# An antibody against an acidic face of peptidyl-prolyl cis-trans isomerase-like 4

A surface crowded with carboxylates is awkward to bind, because any charge stripped of its water needs a new partner. This site, on peptidyl-prolyl cis-trans isomerase-like 4 from Sphingobacteriaceae (possibly a single domain of it), mixed such charges with hydrophobic helix side chains and an exposed strand. The binder was an antibody Fv. Every structure and every effect on binding described here came from computation, with nothing measured.

Target sequence: MTKLFVVGFPRDMDKTELLELFSLHGLVDLVTVVTDKETDVSLGYGFIHMNDEAGARRAIAALDGAEIDDRKISVRVADNKNAPVAPTPPPVKKKRPRRTF

Starting antibody: VH: QVQLVQSGGEVKKPGASVKVSCKASGYNAGIPNISWVRQAPGQGLEWMGWITRANGATKYAQKVQGRVSMTIDTHTSTANMELRSLRSDDTAVYYCAKGTIHPSDGKLLFSISVWGQGTTVTVSS VL: DVVMTQSPLSLPVTLGQPASISCRSSQSVVDSHGKTYLSWFQQRPGQSPRRLIYKASRRSSGVPDRFSGSGSGTDFTLKISRVEAEDVGVYYCMQSIQEPNTFGGGTKVEIK

Computed backbone of the complex, before any changes:
Amino acid sequence: MTKLFVVGFPRDMDKTELLELFSLHGLVDLVTVVTDKETDVSLGYGFIHMNDEAGARRAIAALDGAEIDDRKISVRVADNKNAPVAPTPPPVKKKRPRRTF
Amino acid sequence: QVQLVQSGGEVKKPGASVKVSCKASGYNAGIPNISWVRQAPGQGLEWMGWITRANGATKYAQKVQGRVSMTIDTHTSTANMELRSLRSDDTAVYYCAKGTIHPSDGKLLFSISVWGQGTTVTVSS
Amino acid sequence: DVVMTQSPLSLPVTLGQPASISCRSSQSVVDSHGKTYLSWFQQRPGQSPRRLIYKASRRSSGVPDRFSGSGSGTDFTLKISRVEAEDVGVYYCMQSIQEPNTFGGGTKVEIK
Repeated sequence: MTKLFVVGFPRDMDKTELLELFSLHGLVDLVTVVTDKETDVSLGYGFIHMNDEAGARRAIAALDGAEIDDRKISVRVADNKNAPVAPTPPPVKKKRPRRTF
Repeated sequence: QVQLVQSGGEVKKPGASVKVSCKASGYNAGIPNISWVRQAPGQGLEWMGWITRANGATKYAQKVQGRVSMTIDTHTSTANMELRSLRSDDTAVYYCAKGTIHPSDGKLLFSISVWGQGTTVTVSS
Repeated sequence: DVVMTQSPLSLPVTLGQPASISCRSSQSVVDSHGKTYLSWFQQRPGQSPRRLIYKASRRSSGVPDRFSGSGSGTDFTLKISRVEAEDVGVYYCMQSIQEPNTFGGGTKVEIK
């Protein structure tokens, strides 16, 4: 499992859209969108847990620097040495890979 | 800010081929996804196809299917479009443009944002 | 293919006055998430196109706020609140809900 940090996506882009996007590159175990605690509004960044390193590398190669809604996104392996201990997240349904166009 | 700079204009005879190049600069991933659009003199815009940066997958407009090839060279940050078996009605300004993506219902939708300066191709006997 | 129909084909305008351009698609350009895939481009004389609006109503970076887009489903409008001399050119709508991406026939904006 490789945890990716994704930044700069449009604030109206939700977990489902991120899951669909990253699933084009490999199996996704978990998607987290960081929101404002008071308003529950997306802050435009989050984390993608890819099932394996190969899928994570494909996702970075394809998506880092890509543009969605005139916004350039950044995708990199997350550094979480100092991450707080969190409750077990709810299961995220994995999407099967779709045919690319 | 990304810029797309295209190769210079060309004059060709019917039956020849033309290759139009499109070099990206100011894009930290090398080269974006590229769409190709053409505009005949005094006419509107006609989509020719797109190519993905990730794996070089292409989609071509039916009107040019079988005569067009699109490639990306990531080492030079350059996209190329080759149109073969030229006809006089292929006379146009050819544009490369930055493709933007949006995932929807398990597929990628391609749109168009930043355009190159255009390459005039004249096909005359 | 999705057919894009623009009106008017020619739009003479007076400086400082509003202008409005219509675009109609032959089918919905809205996805199952409610997102609209319609863009507007400006082509000044002798220049390449420039994107003004995407997703029907969102202005591209650097586009003056006198340009606005609206509409839904199959009917869309580009408005210029106060026309300036630099706004002369041809305007195109484009759908990106499917391939091929298709453009309207264009609306030529001229100063009277």

The prefixes H: and L: mark the antibody's heavy and light chains, and unprefixed residues belong to the target. Numbering runs sequentially along each chain.

In the starting model, CDR-H3 reached both the helix bearing Glu17, Glu20, Leu21 and Leu24 and the strand bearing Glu67. Basic residues of the light chain met Asp12, Glu17, Asp69 and Asp70. Each round applied one or more swaps to the incumbent, the best design so far, and was judged against it.

## Round 1: H:T100S

H:Thr100, in CDR-H3, only grazed Glu67. With serine in its place the modelled interface improved, and the variant became the incumbent.

H:Ser100 brushed Asp69 and Asp70 as well as Glu67, although H:His102 lost its hydrogen bond to Glu17. Shedding a methyl group may have let the hydroxyl settle nearer the acidic loop.

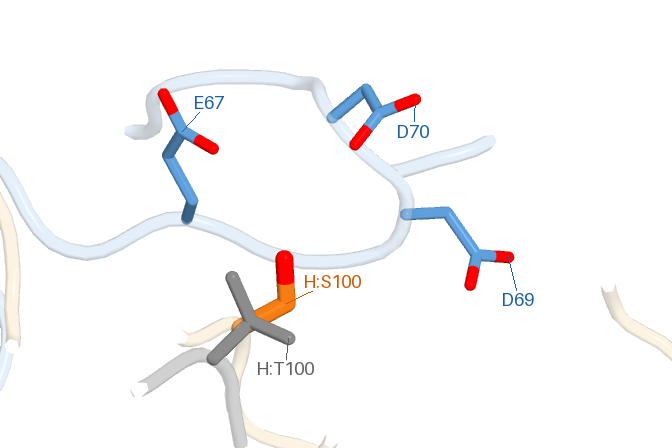
H:T100S beside the target's Glu67, Asp69 and Asp70, with the old side chain gray, the new one orange and target residues blue. Only one of the repeated predictions is pictured each time, with dashes for its possible hydrogen bonds; the description keeps to bonds found in a majority of the models.

## Round 2: H:I101L

The next residue, H:Ile101, made a backbone-to-backbone hydrogen bond with Glu67. When it became leucine, the modelled interface deteriorated and the swap was dropped.

The hydrogen bond survived, but H:Pro103 lost its packing against Glu17 and Glu20. Moving the side chain's branch point may have shifted the neighbouring part of the loop.

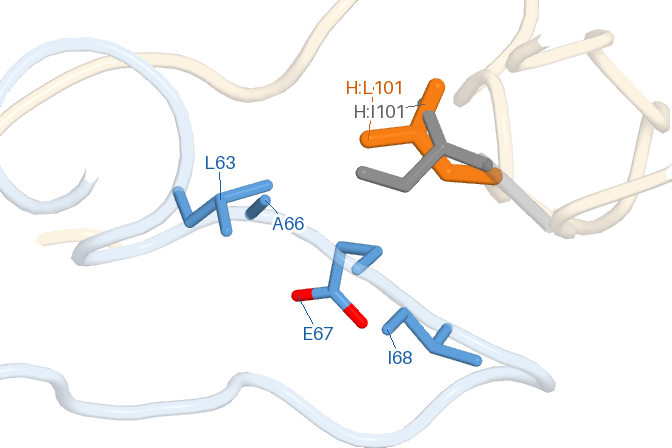
H:I101L with the target's Leu63, Ala66, Glu67 and Ile68.

## Round 3: H:P103V

H:Pro103, in CDR-H3, rested against Met13, Glu17, Glu20 and Leu21. Valine here improved the modelled interface greatly and was carried forward.

H:Val103 lay against Glu20, Leu21 and Leu24. H:Ile101 gained packing with Ile68, and the backbones of H:Asp105 and H:Gly106 formed hydrogen bonds to Glu20. Valine probably suited the helix's leucines, while removing the proline ring may have freed the loop to fit more closely.

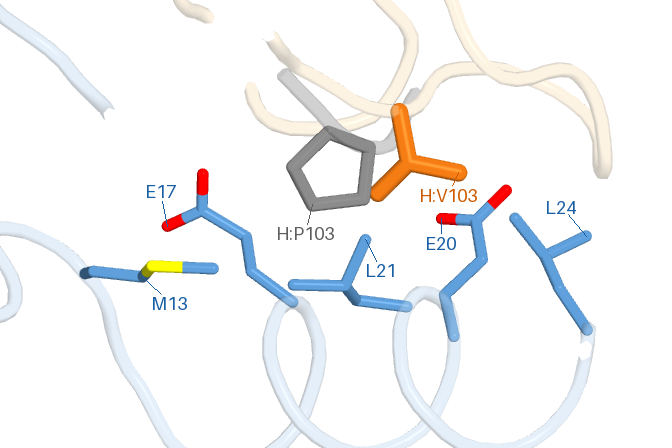
H:P103V with the target's Met13, Glu17, Glu20, Leu21 and Leu24.

## Round 4: H:K98Y/H:S100R/H:V103I

Three CDR-H3 residues changed together. H:Lys98 had formed a salt bridge with Glu67, H:Ser100 had skimmed Glu67, Asp69 and Asp70, and H:Val103 had lain against Glu20, Leu21 and Leu24. The modelled interface deteriorated severely, and the incumbent stood.

The variant could not be placed on the target with confidence, so its contacts were unknown. Loss of the lysine's charge and crowding by larger side chains were plausible causes, but no single swap could be blamed.

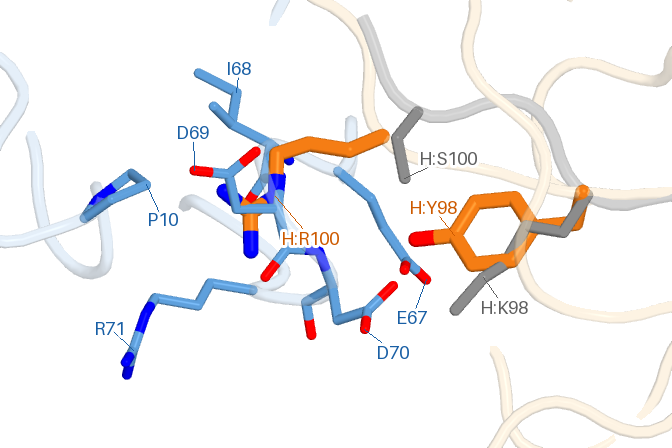
H:S100R and H:K98Y, laid onto the earlier design's pose, with the target's Pro10, Glu67, Ile68, Asp69, Asp70 and Arg71.

## Round 5: H:S104I

H:Ser104, in CDR-H3, made glancing contact with Glu20. Isoleucine caused the modelled interface to deteriorate and was not kept.

The new side chain found no lasting partner. L:Lys35 gained packing with Glu17, but H:Ile101 left Ala66, and the backbone hydrogen bonds from H:Asp105 and H:Gly106 to Glu20 disappeared. A bulky, branched residue may have distorted this turn.

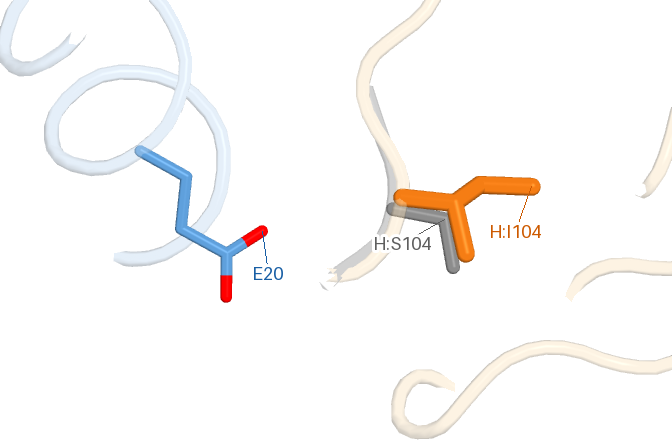
H:S104I beside the target's Glu20.

## Round 6: H:S104N/H:D105N/L:S32R

These swaps surrounded Glu20. H:Ser104 and, in CDR-L1, L:Ser32 touched it lightly, while H:Asp105 bonded to it through the backbone. The modelled interface improved, and all three entered the incumbent.

L:Arg32 formed a salt bridge with Glu20, and L:His33 gained packing there. Neither asparagine held a steady contact. H:Asn28 lost its backbone bond to Lys72, H:Ile101 its contact with Ala66, and H:Val103 its contact with Glu20. Removing a negative charge and adding a positive one plausibly suited the acidic helix, though the individual contributions could not be separated.

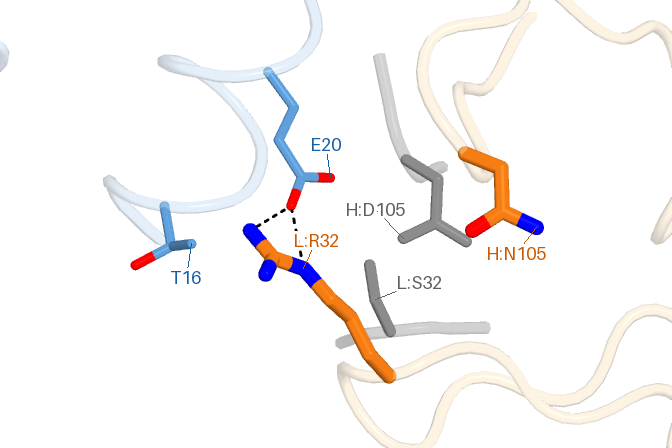
L:S32R and H:D105N near the target's Thr16 and Glu20, with the old binder laid onto the new pose.

## Round 7: H:L108M

H:Leu108, in CDR-H3, leaned on Leu24. Methionine left the modelled interface essentially unchanged, so leucine stayed.

H:Met108 covered the same residue, while L:Lys35 lost its packing with Asp12. Either hydrophobic side chain seemed adequate for Leu24.

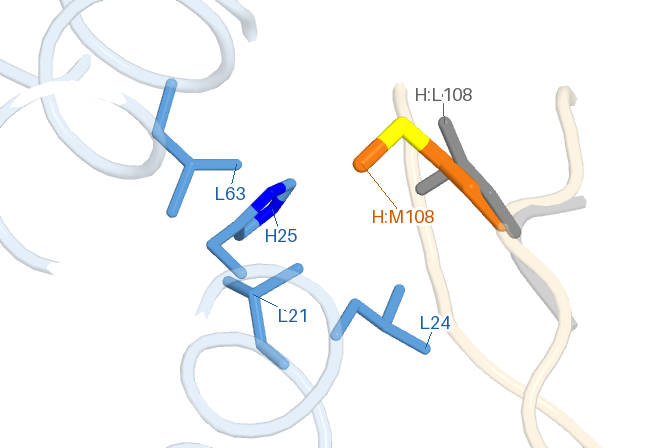
H:L108M with the target's Leu21, Leu24, His25 and Leu63.

## Round 8: L:S61R

L:Ser61, in CDR-L2, had bonded to Asp70 through its backbone at the start but now had no persistent contact. With arginine, the modelled interface held level and the incumbent remained.

L:Arg61 found no partner either. A positive charge apparently offered little without a carboxylate to engage.

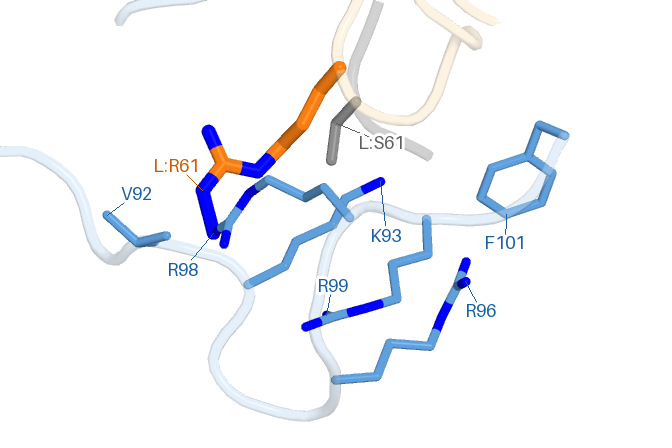
L:S61R with the target's Val92, Lys93, Arg96, Arg98, Arg99 and Phe101.

## Round 9: L:S61G

The same unengaged serine was changed to glycine. The modelled interface neither improved nor deteriorated appreciably, and serine was retained.

L:Gly61 also made no regular contact. Tolerance of both a long side chain and none at all suggested that this position lay outside the working interface.

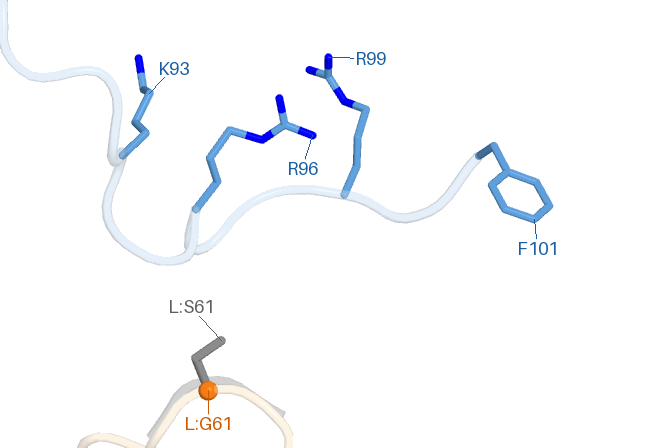
L:S61G with the target's Lys93, Arg96, Arg99 and Phe101.

## Round 10: H:S100F

By now H:Ser100 nestled against Glu67 and Ile68, and hydrogen-bonded to the backbone of Asp69 and Asp70 and to the Asp70 side chain. Phenylalanine brought a steep deterioration of the modelled interface and was rejected.

The ring pressed against Glu67, Ile68 and Asp69, but the hydrogen bonds were gone. Together with serine's advantage over threonine, this suggested a tight polar niche best filled by a small hydroxyl-bearing residue.

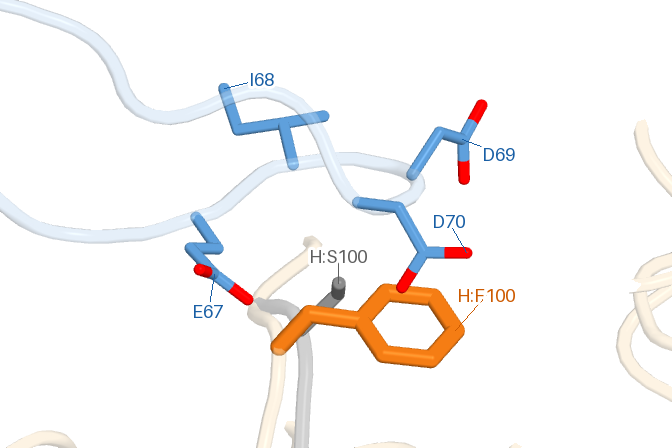
H:S100F with the target's Glu67, Ile68, Asp69 and Asp70.

## Round 11: H:I101Y

H:Ile101 lay against Ile68 while its backbone paired with that of Glu67. The modelled interface deteriorated with tyrosine, and isoleucine remained.

H:Tyr101 kept the backbone bond, reached Leu21 and Leu63, and hydrogen-bonded to His25. However, H:Ser100 lost its packing with Glu67 and Ile68 and its bond to the Asp70 backbone. The ring's new contacts seemed to come at the cost of unseating its neighbour.

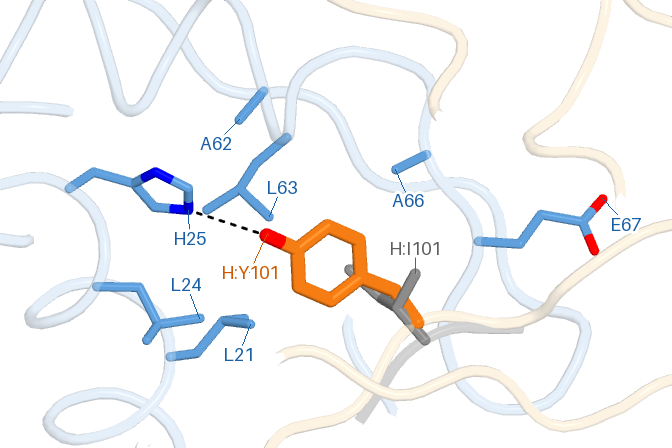
H:I101Y with the target's Leu21, Leu24, His25, Ala62, Leu63, Ala66 and Glu67.

## Round 12: L:D31S

L:Asp31, in CDR-L1, sat close to the likewise negative Glu17. Replacing it with serine improved the modelled interface and gave a new incumbent.

L:Ser31 had no stable contact of its own. In CDR-H3, though, H:Ile101 regained Ala66, H:Val103 regained Glu20, and the H:Asn105 backbone bonded to Glu20. Relief of charge repulsion was the likely cause, showing how a swap could help without touching the target.

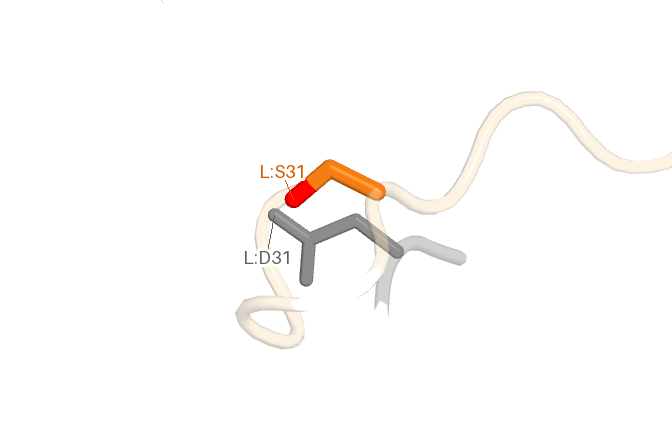
L:D31S, with no target residue near enough to be drawn.

## Round 13: H:A54T

H:Ala54, in CDR-H2, rested on Ala62. Threonine made no real difference to the modelled interface and was not adopted.

H:Thr54 met Ala61 and hydrogen-bonded to the backbone of Ala61 and Ala62. Those bonds may have done no more than replace bonds to water.

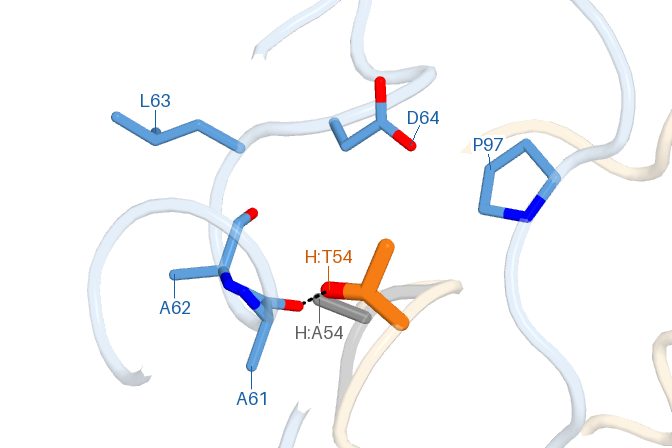
H:A54T near the target's Ala61, Ala62, Leu63, Asp64 and Pro97, with the old binder laid onto the new pose.

## Round 14: H:L108M/L:V29L/L:H33F

H:Leu108 covered Leu24. In CDR-L1, L:Val29 had no steady partner, whereas L:His33 lay across Thr16, Glu17 and Glu20 and hydrogen-bonded to Glu20. After the three swaps the modelled interface was about the same, and the incumbent stayed.

H:Met108 still met Leu24, L:Leu29 remained unengaged, and L:Phe33 kept the packing without the hydrogen bond. H:Tyr27 gained contacts with Glu67, Lys72 and the Gly65 backbone, while H:Ile101 lost Ala66. Gains and losses may have cancelled.

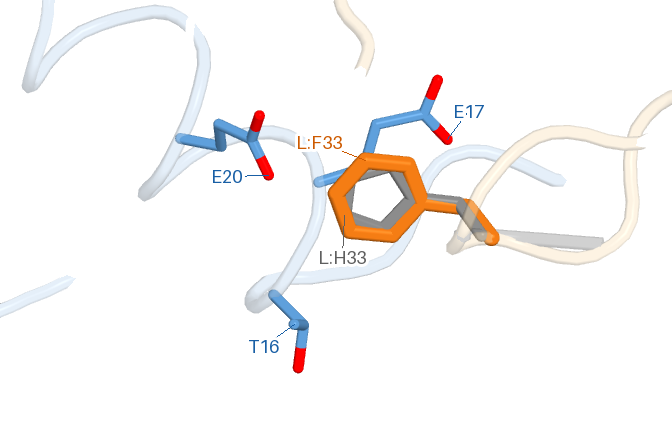
L:H33F with the target's Thr16, Glu17 and Glu20.

## Round 15: L:R58N

L:Arg58, in CDR-L2, formed salt bridges with Asp12 and Asp69. The modelled interface was largely indifferent to asparagine, and arginine was retained.

L:Asn58 kept neither contact, so the contacts alone did not explain the result. Perhaps the bridges mattered little because L:Lys35 and L:Lys55 also paired with these aspartates.

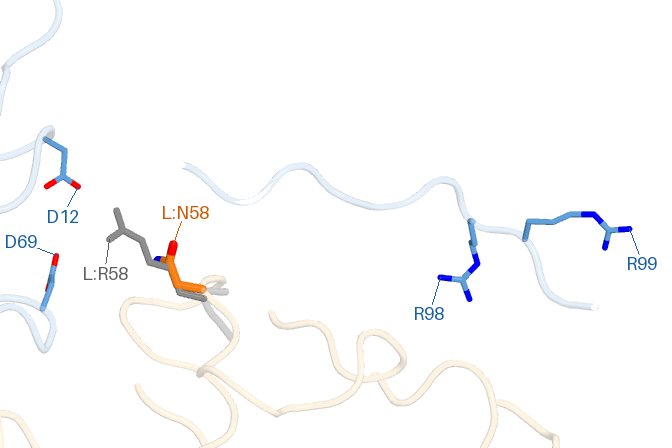
L:R58N with the target's Asp12, Asp69, Arg98 and Arg99.

## Round 16: H:I101K

H:Ile101 now touched Ala66 and Ile68 and retained its backbone bond to Glu67. With lysine the modelled interface deteriorated, and the swap was discarded.

H:Lys101 preserved that bond, lay along Leu63 and Ala66, and hydrogen-bonded to the Ala62 backbone, but formed no salt bridge. H:Ser100 again lost its packing with Glu67 and Ile68. Since leucine and tyrosine had also fared worse, isoleucine's compact, beta-branched shape probably helped to seat the loop.

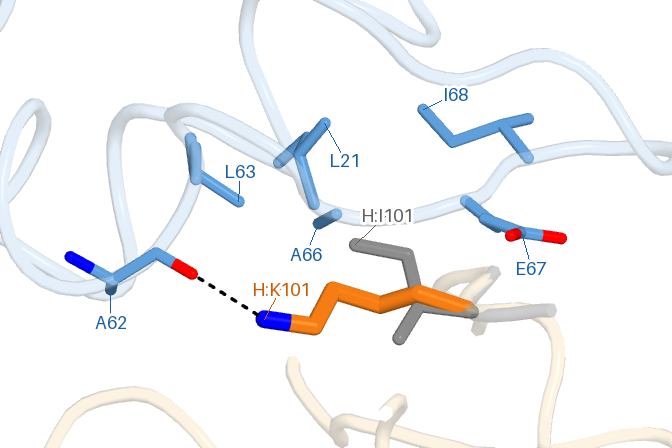
H:I101K with the target's Leu21, Ala62, Leu63, Ala66, Glu67 and Ile68.

## Round 17: H:K107V

H:Lys107, in CDR-H3, made only marginal contact with Leu24. Valine left the modelled interface much as it was and was not taken up.

H:Val107 was equally peripheral, suggesting that neither side chain contributed much.

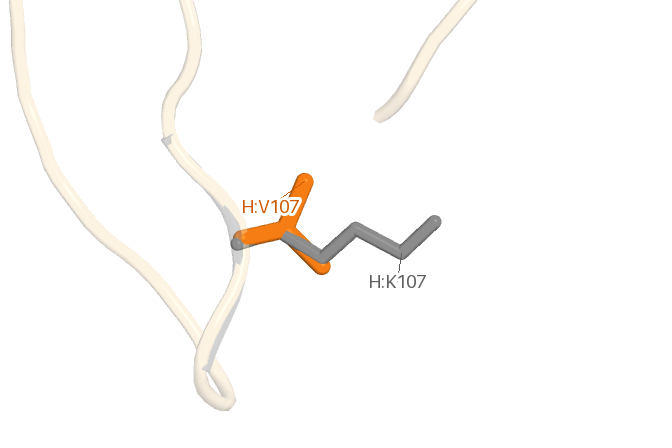
H:K107V, with no target residue close enough to be drawn.

## The resulting antibody

The best design was the incumbent from round 12, carrying H:T100S/H:P103V/H:S104N/H:D105N/L:D31S/L:S32R. Its modelled interface was greatly improved over the start and was predicted with confidence.

Final antibody: VH: QVQLVQSGGEVKKPGASVKVSCKASGYNAGIPNISWVRQAPGQGLEWMGWITRANGATKYAQKVQGRVSMTIDTHTSTANMELRSLRSDDTAVYYCAKGSIHVNNGKLLFSISVWGQGTTVTVSS VL: DVVMTQSPLSLPVTLGQPASISCRSSQSVVSRHGKTYLSWFQQRPGQSPRRLIYKASRRSSGVPDRFSGSGSGTDFTLKISRVEAEDVGVYYCMQSIQEPNTFGGGTKVEIK

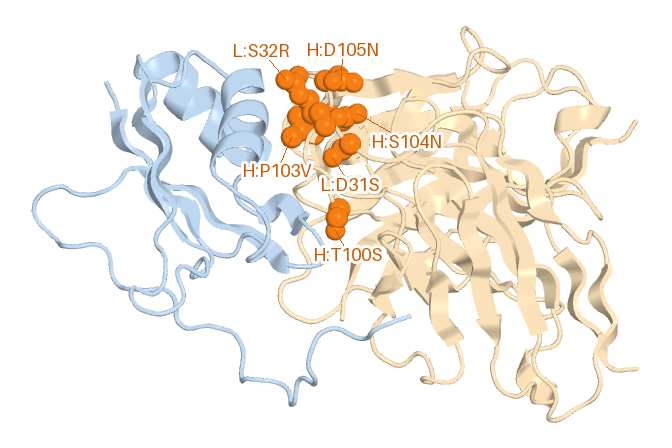
The whole final complex, with the target pale blue, the binder pale orange and side chains that differ from the start as orange spheres.

## What the predictions favoured

CDR-H3 carried the core of the interface. The predictions favoured a small hydroxyl at H:100 for the Asp69–Asp70 loop, isoleucine at H:101 against Ala66 and Ile68 with its backbone paired to Glu67, and valine rather than proline at H:103 against Glu20 and Leu21. The backbones of H:Asn105 and H:Gly106 bonded to Glu20, and either leucine or methionine at H:108 covered Leu24.

Around this core, the best model paired H:Lys98 with Glu67, L:Lys35 with Asp12 and Glu17, L:Lys55 with Asp69, and L:Arg51 with Asp70, though none of these was tested alone. L:Arg32 and L:His33 lay against Glu20, the arginine without its earlier salt bridge. A neutral residue was preferred to aspartate at L:31, near Glu17.

The predictions disfavoured bulk at H:100, leucine, tyrosine or lysine at H:101, isoleucine at H:104, and negative charge facing the acidic helix. The swaps tried at H:54, H:107, L:58 and L:61 mattered little. Overall, the models favoured a snugly seated CDR-H3, free of nearby charge repulsion, over extra contacts that disturbed its fit.